# Mutations in a nanobody directed at RNA polymerase subunit alpha

The nanobody covered a patch of helices and loops on a sequence from the alpha subunit of a Planctomycetota DNA-directed RNA polymerase. On this surface, glutamates and arginines lay among small and hydrophobic residues. All structures and binding effects described here were computed, and none was measured.

Target sequence: MARTRIPLDQQWVAEQKKTRMLASAVAELELDVRTVNGLEEAGVLYVSELIELTRAELDRIPNFGSKSVERIIQVLGEHGLALRSSWSSPAR

Starting nanobody: QVQLVESGGGLVQAGDSLRLSCAASGRLFDVWGYGWFRQALGKEREFVAVISDDGGETYYTDSVKGRFTISRDNAKNTVYLQMNSLKPEDTAVYYCARGVRRELSYYYDESGYSYWGQGTQVTVSS

Here is the predicted structure of the unmutated complex.
């Protein structure tokens, strides 16, 4: 392991990118203006807040269509992030 | 837009009770945890109490345990702080805050909260 630094550097870089993405405003995501406005009006301004929601909770935001929710999930996935799982919510 | 508005502050005598309210506007109130902080004149703002999204977990700073009770009414989008047996050292501006995480891992730290009210003054005379 000591002679193979590239995997450790790659893991560290990936964790730094994720940390920076979590601190980013949702307006910085590649989402359309309607989707960003809906999130902001619901009080979801940061990616770190967005990932706290389940899919069902996103569906409660007015003016969202299923394509908006699917785009949110897709964009989060491109950054190694996901919405909160409904299976893990009640047990916590 | 999320807004937090505290009310119920005032001037009371030591030993009295007071109930603060925090009205939250906007959607998804039931998703977040909420906290109360206070700032006395010339001091840093400090954690008082926090309640989880469903009300099942609460935590308090040591100096208020047994005297203060945090609660919430998700139907009214409101968080409460019942303050009993008030002491002069409880004199402060009290702030309501919405947490950035549903988990209460950072409940004592201001960085765990994303929205803050304007505050309500509580003054306890001896």
């Amino acid at each position: 392991m000591a002679r193979t630094r590239i995997p450790l550097d790659q893991q560290w870089v990936a964790e730094q990118k994720k940390t920076r993405m979590l601190a980013s405003a949702v307006a910085e995501l590649e989402l359309d203006v309607r989707t960003v406005n809906g999130l902001e009006e619901a009080g979801v301004l940061y990616v770190s807040e967005l990932i706290e929601l389940t899919r069902a909770e996103l569906d409660r935001i007015p003016n969202f269509g299923s394509k908006s929710v699917e785009r949110i999930i897709q964009v989060l996935g491109e950054h190694g992030l996901a919405l909160r799982s409904s299976w893990s919510s009640p047990a916590r | 837009q999320v807004q937090l508005v505290e009310s119920g502050g005032g001037l009371v005598q030591a030993g009295d009770s007071l109930r603060l309210s925090c009205a939250a506007s906007g959607r998804l109130f039931d998703v977040w945890g909420y906290g109360w902080f206070r700032q006395a004149l010339g001091k840093e703002r400090e954690f008082v109490a926090v309640i989880s999204d469903d009300g099942g977990e609460t935590y308090y700073t040591d100096s208020v345990k047994g005297r203060f009770t945090i609660s919430r009414d998700n139907a009214k989008n409101t968080v409460y702080l019942q303050m009993n047996s008030l002491k002069p050292e409880d004199t402060a501006v009290y702030y309501c805050a919405r947490g950035v995480r549903r988990e209460l891992s950072y409940y004592y730290d201001e960085s765990g909260y994303s929205y803050w009210g304007q505050g309500t003054q509580v003054t306890v005379s001896s």

Residues are numbered sequentially along each chain, without an antibody numbering scheme. Each mutant was made from, and compared with, the best design so far.

## Tryptophan 32 to histidine

The tryptophan 32 to histidine mutant was predicted to bind far less tightly than the starting design. In CDR1, Trp32 had rested against target Glu49, Glu52 and Leu53. Histidine gave no reliable binding pose, perhaps because its smaller ring could not cover this patch.

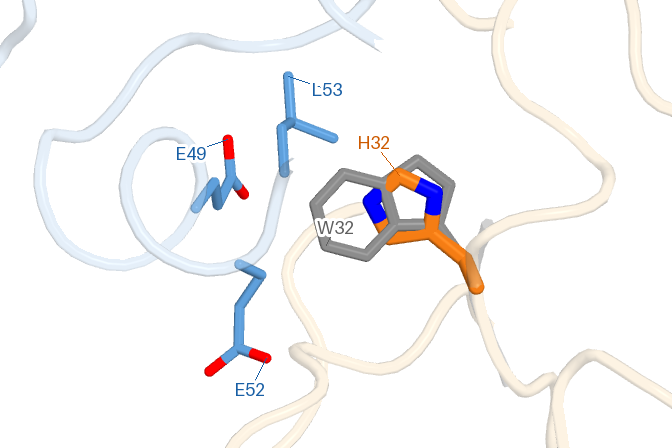
Tryptophan 32 to histidine, overlaid on the earlier pose, with the old side chain gray, the new one orange and target Glu49, Glu52 and Leu53 blue. Dashes in these pictures mark polar contacts in a single prediction; the text goes by what most predictions agree on, which may be fewer bonds.

## Tyrosine 106 to glycine

Changing tyrosine 106 to glycine left predicted binding essentially unaffected. Neither residue at this CDR3 position made a lasting target contact, and tyrosine was retained.

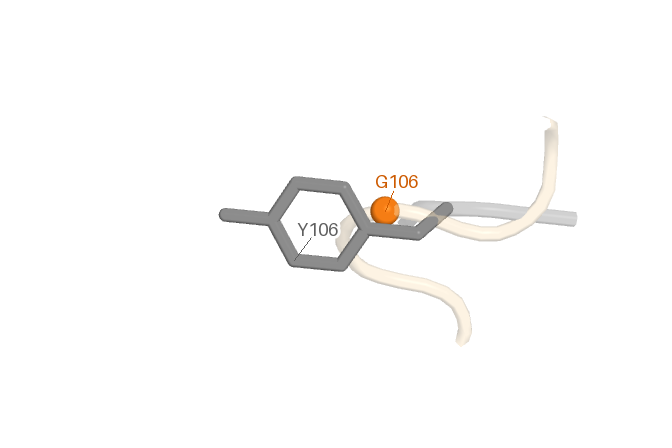
Tyrosine 106 to glycine, with no target residue close enough to draw.

## Valine 100 to asparagine

With valine 100 to asparagine, predicted binding improved, and the mutation was carried forward. The CDR3 valine had only grazed target Ser48, Glu49 and Glu52, whereas asparagine settled against Glu49. A polar amide may suit this acidic neighbor better than a hydrocarbon does.

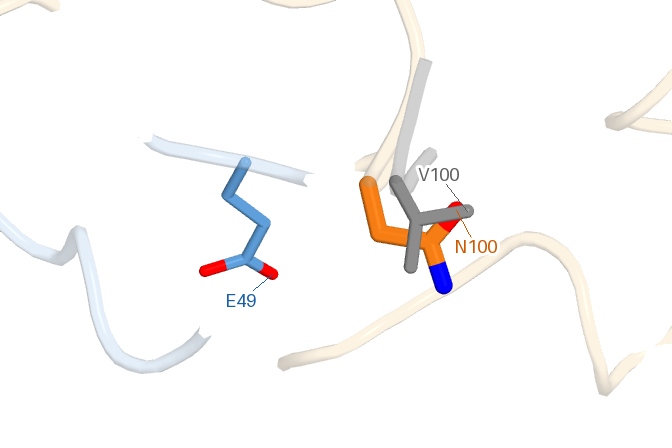
Valine 100 to asparagine, beside target Glu49.

## Arginine 27 to tyrosine, serine 52 to alanine and arginine 98 to tyrosine

With these three mutations, the nanobody was predicted to bind far more loosely, and no dependable pose emerged. Its Arg27 had lain against target Ala42 and Pro62, while its Ser52 had only brushed target Arg92. In CDR3, Arg98 had formed a salt bridge with target Glu49 and a hydrogen bond to the Gly43 backbone. Losing that charge was a plausible cause, but was not tested separately.

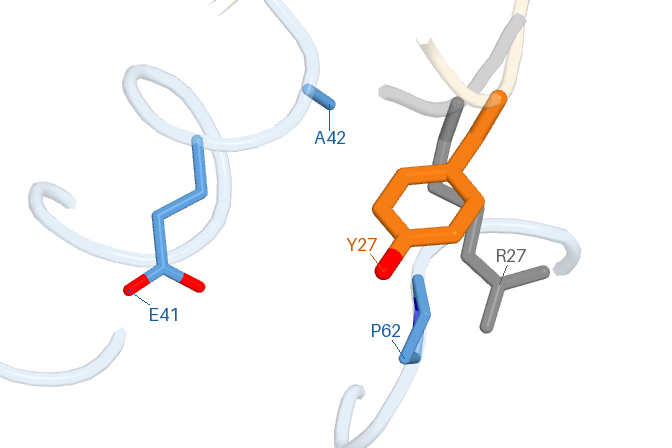
Arginine 27 to tyrosine, near target Glu41, Ala42 and Pro62.

## Aspartate 53 to tyrosine, arginine 98 to tyrosine and arginine 101 to glutamine

Introducing these mutations together made the nanobody a far looser predicted partner, again without a credible pose. Its Asp53 had made no stable contact, and its Arg101 had merely skimmed target Ser48 and Glu52. Suspicion therefore fell on Arg98, although removing two positive charges near glutamates could have compounded the damage.

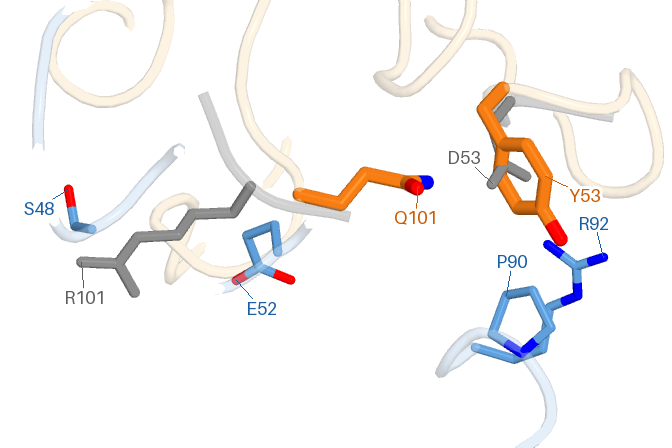
Aspartate 53 to tyrosine and arginine 101 to glutamine, overlaid on the earlier pose, with target Ser48, Glu52, Pro90 and Arg92.

## Glutamate 57 to arginine

The glutamate 57 to arginine mutant was predicted to bind about as tightly as the best design so far and was not kept. The CDR2 glutamate had touched target Arg92, and arginine lost this contact, which apparently contributed little.

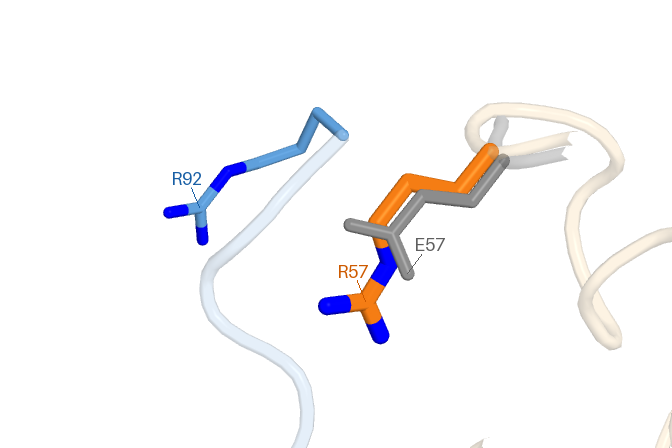
Glutamate 57 to arginine, near target Arg92.

## Asparagine 100 to leucine

Changing asparagine 100 to leucine gave poorer predicted binding. Leucine scarcely reached target Glu49, and the nanobody's Ser114 lost its hydrogen bond to that residue. Like the original valine, leucine offered no polar group, which may explain the preference for asparagine.

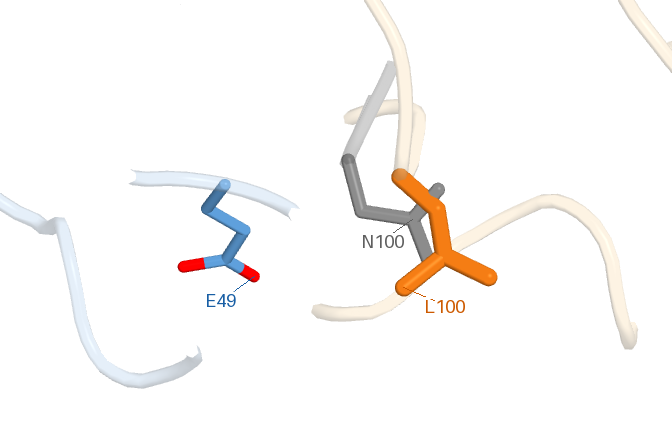
Asparagine 100 to leucine, beside target Glu49.

## Tryptophan 32 to serine

With tryptophan 32 to serine, predicted binding worsened sharply. Tryptophan had packed against target Glu49 and Glu52, and serine could not be placed in a reliable complex. Together with the histidine result, this suggested a need for a broad side chain.

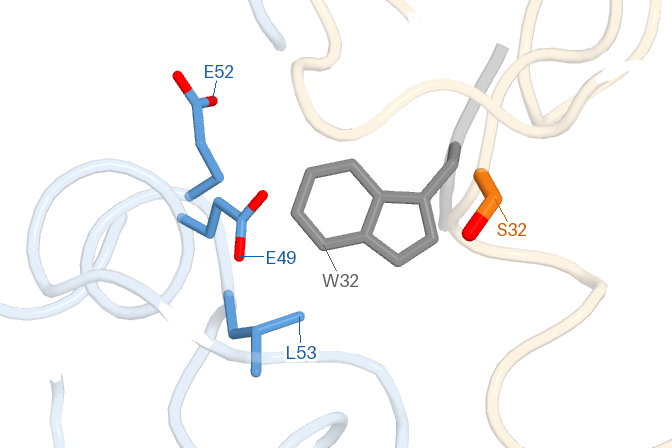
Tryptophan 32 to serine, with target Glu49, Glu52 and Leu53.

## Aspartate 53 to threonine, arginine 98 to tyrosine and tyrosine 115 to phenylalanine

This triple mutant was predicted to bind far more loosely and had no trustworthy pose. The nanobody's Asp53 had lacked a stable contact, and phenylalanine preserved the ring with which Tyr115 had met target Gly43 and Leu45. Losing the bonds from Arg98 to target Glu49 and Gly43 was the likeliest explanation, since all three mutants carrying Tyr98 fared similarly, though none isolated it.

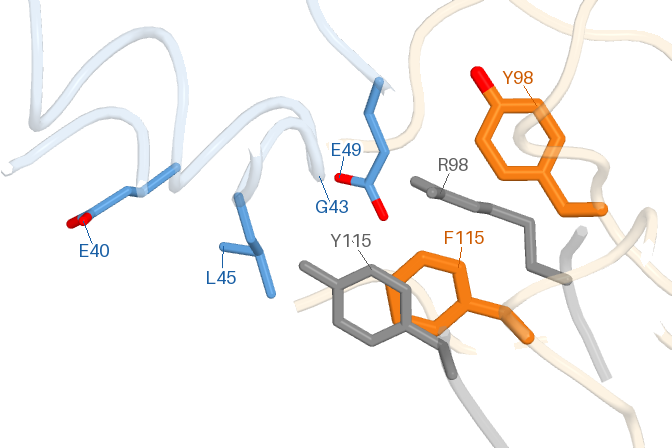
Tyrosine 115 to phenylalanine and arginine 98 to tyrosine, with target Glu40, Gly43, Leu45 and Glu49.

## Glycine 26 to tyrosine, arginine 27 to threonine and aspartate 54 to serine

Together, these mutations made the nanobody a tighter predicted partner, and all were carried forward. Where glycine had made no lasting contact, Tyr26 lay against target Ala42 and Gly43, whose small size leaves room for a ring. Thr27 touched the target more lightly than arginine had, and Ser54 gave up a salt bridge with target Arg92.

The nanobody's Leu28 gained a backbone-to-backbone hydrogen bond with target Ala42, and its Val2 reached target Leu45. A closer CDR1 fit may have outweighed the costs, which included losing the Ser114 hydrogen bond and the contact of Leu28 with target Arg60. No single mutation could be credited.

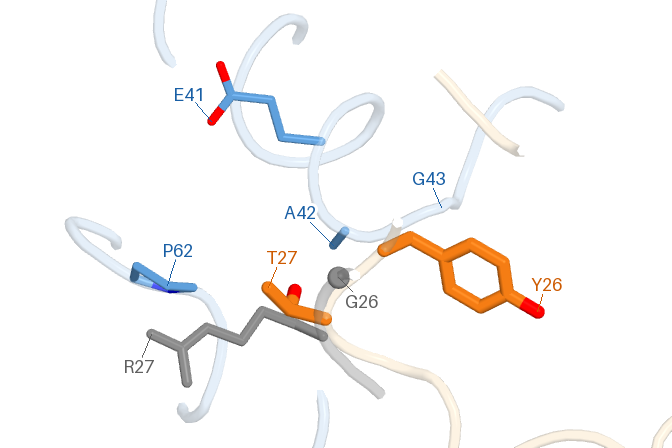
Arginine 27 to threonine and glycine 26 to tyrosine, with target Glu41, Ala42, Gly43 and Pro62.

## Glutamate 103 to tyrosine

The glutamate 103 to tyrosine mutant roughly matched the best design so far in predicted binding and was set aside. Tyrosine removed both a salt bridge with target Arg84 and a like-charge approach to target Glu52, effects that may have cancelled. Nearby in CDR3, Arg101 moved its salt bridge from target Glu52 to Glu57 and took over from Arg102 a hydrogen bond to the Glu52 backbone.

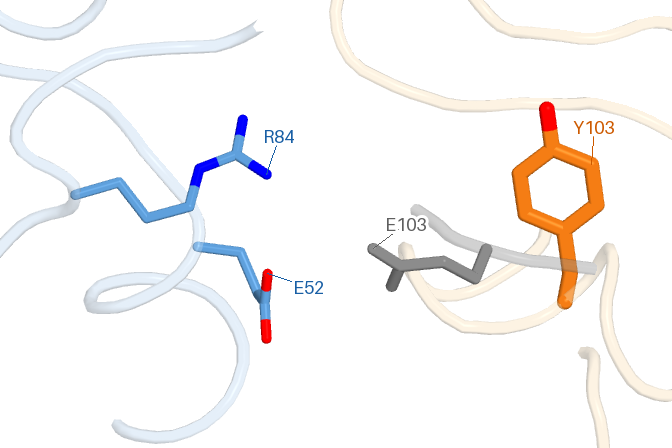
Glutamate 103 to tyrosine, with target Glu52 and Arg84.

## Tyrosine 26 to glycine, threonine 27 to arginine and arginine 101 to lysine

These three mutations resulted in poorer predicted binding. Arg27 regained contact with target Ala42 and Pro62, but the Tyr26 packing, the Leu28 backbone bond and the Val2 contact with target Leu45 disappeared. Lys101 also failed to keep arginine's salt bridge with target Glu52, so either loop could have been responsible.

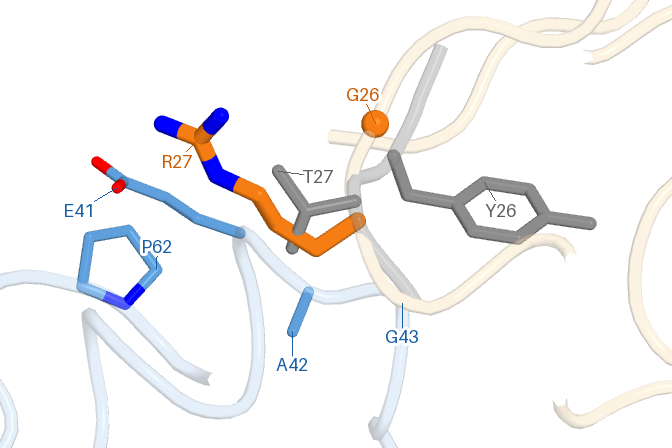
Threonine 27 to arginine and tyrosine 26 to glycine, with target Glu41, Ala42, Gly43 and Pro62.

## Tyrosine 106 to asparagine

With tyrosine 106 to asparagine, predicted binding improved, and the mutation was kept. Neither residue held a target contact, but in CDR2, Asp53 gained hydrogen bonds to target Trp87 and Ser89, and Ser54 gained one to Ser89. The effect was presumably indirect, and the contacts did not explain why asparagine helped when glycine, in an earlier design, had not.

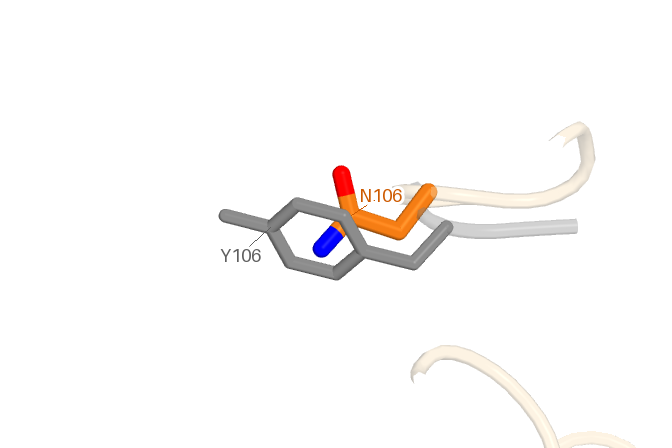
Tyrosine 106 to asparagine, with no target residue near enough to show.

## Glutamate 57 to valine

After changing glutamate 57 to valine, the nanobody was predicted to bind much as before, so glutamate stayed. Both residues lay against target Pro90 and Arg92, suggesting again that charge mattered little here.

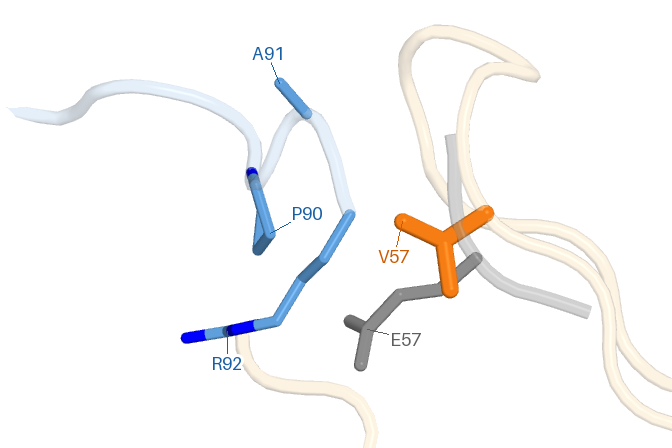
Glutamate 57 to valine, with target Pro90, Ala91 and Arg92.

## Serine 114 to leucine

Introducing serine 114 to leucine left the nanobody an essentially unchanged predicted partner, and serine was retained. Both CDR3 side chains only grazed target Glu49. The nanobody's Glu57 lost contact with target Pro90 at no evident cost.

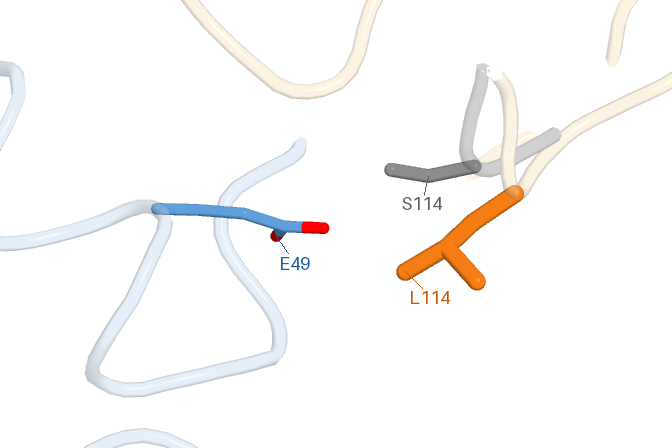
Serine 114 to leucine, beside target Glu49.

## Serine 114 to asparagine

The serine 114 to asparagine mutant was predicted to bind about as tightly as the best design so far and was not adopted. Asparagine formed a hydrogen bond with target Glu49, but the loss of the bond between the nanobody's Ser54 and target Ser89 may have offset it.

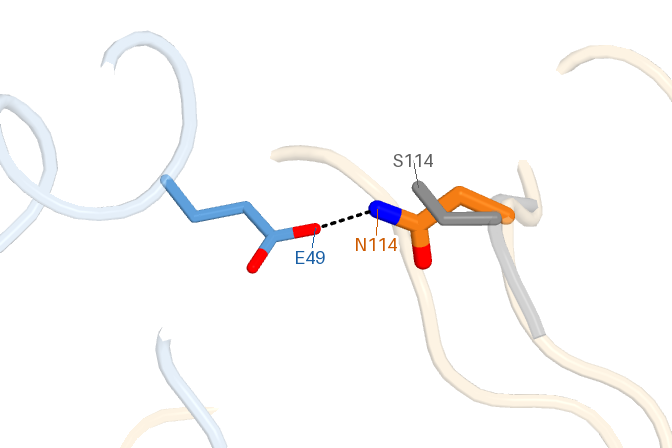
Serine 114 to asparagine, beside target Glu49.

## Threonine 27 to arginine, arginine 101 to serine and glutamate 103 to serine

This combination gave far poorer predicted binding. In the best design so far, Thr27 had formed a backbone-to-backbone hydrogen bond with target Glu41. Arginine packed against target Ala42 and Pro62 instead, and the Leu28 backbone bond disappeared even with Tyr26 present. The serines lost the salt bridges to target Glu52 and Arg84, and the nanobody's Glu103 and Asp53 contacts with target Trp87 went too. The damage could not be assigned to one mutation.

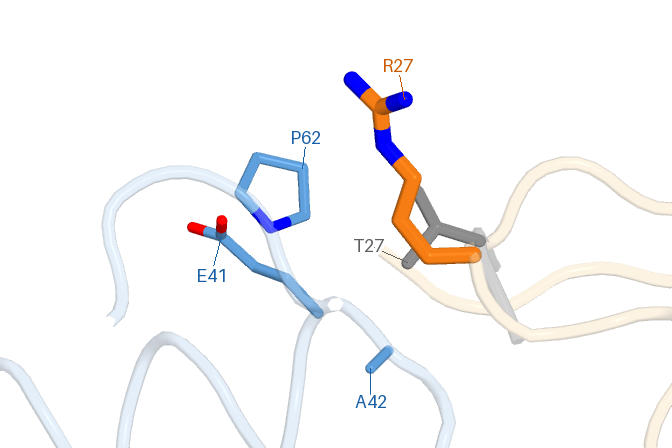
Threonine 27 to arginine, with target Glu41, Ala42 and Pro62.

## What the predictions favored at this surface

The best design overall carried glycine 26 to tyrosine, arginine 27 to threonine, aspartate 54 to serine, valine 100 to asparagine and tyrosine 106 to asparagine. It was predicted to bind far better than the starting nanobody, with a confidently modelled interface.

Final nanobody: QVQLVESGGGLVQAGDSLRLSCAASYTLFDVWGYGWFRQALGKEREFVAVISDSGGETYYTDSVKGRFTISRDNAKNTVYLQMNSLKPEDTAVYYCARGNRRELSNYYDESGYSYWGQGTQVTVSS

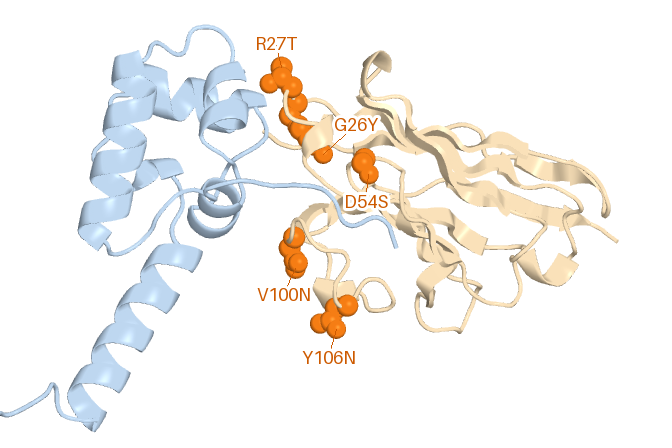
The final complex, with the target pale blue, the nanobody pale orange and the side chains that differ from the start as orange spheres.

The predictions favored a nanobody that met target Glu49 and Glu52 with a large aromatic residue at position 32, a polar amide at 100 and, on less direct evidence, arginines at 98 and 101. Against target Glu41 to Gly43, they favored Tyr26 with the compact Thr27, a pairing accompanied by backbone hydrogen bonds. Asn106 was preferred to tyrosine, alongside polar contacts from CDR2 to target Trp87 and Ser89.

The nanobody's Leu28 and Val31 covered target Leu53, while Asp30 and Arg102 paired with target Arg60 and Glu57, though none of these was mutated. Nanobody positions 57 and 114 tolerated varied side chains. The predictions argued against shrinking Trp32, placing an aliphatic residue at 100, and combinations that removed Arg98 or restored Arg27 while replacing Arg101.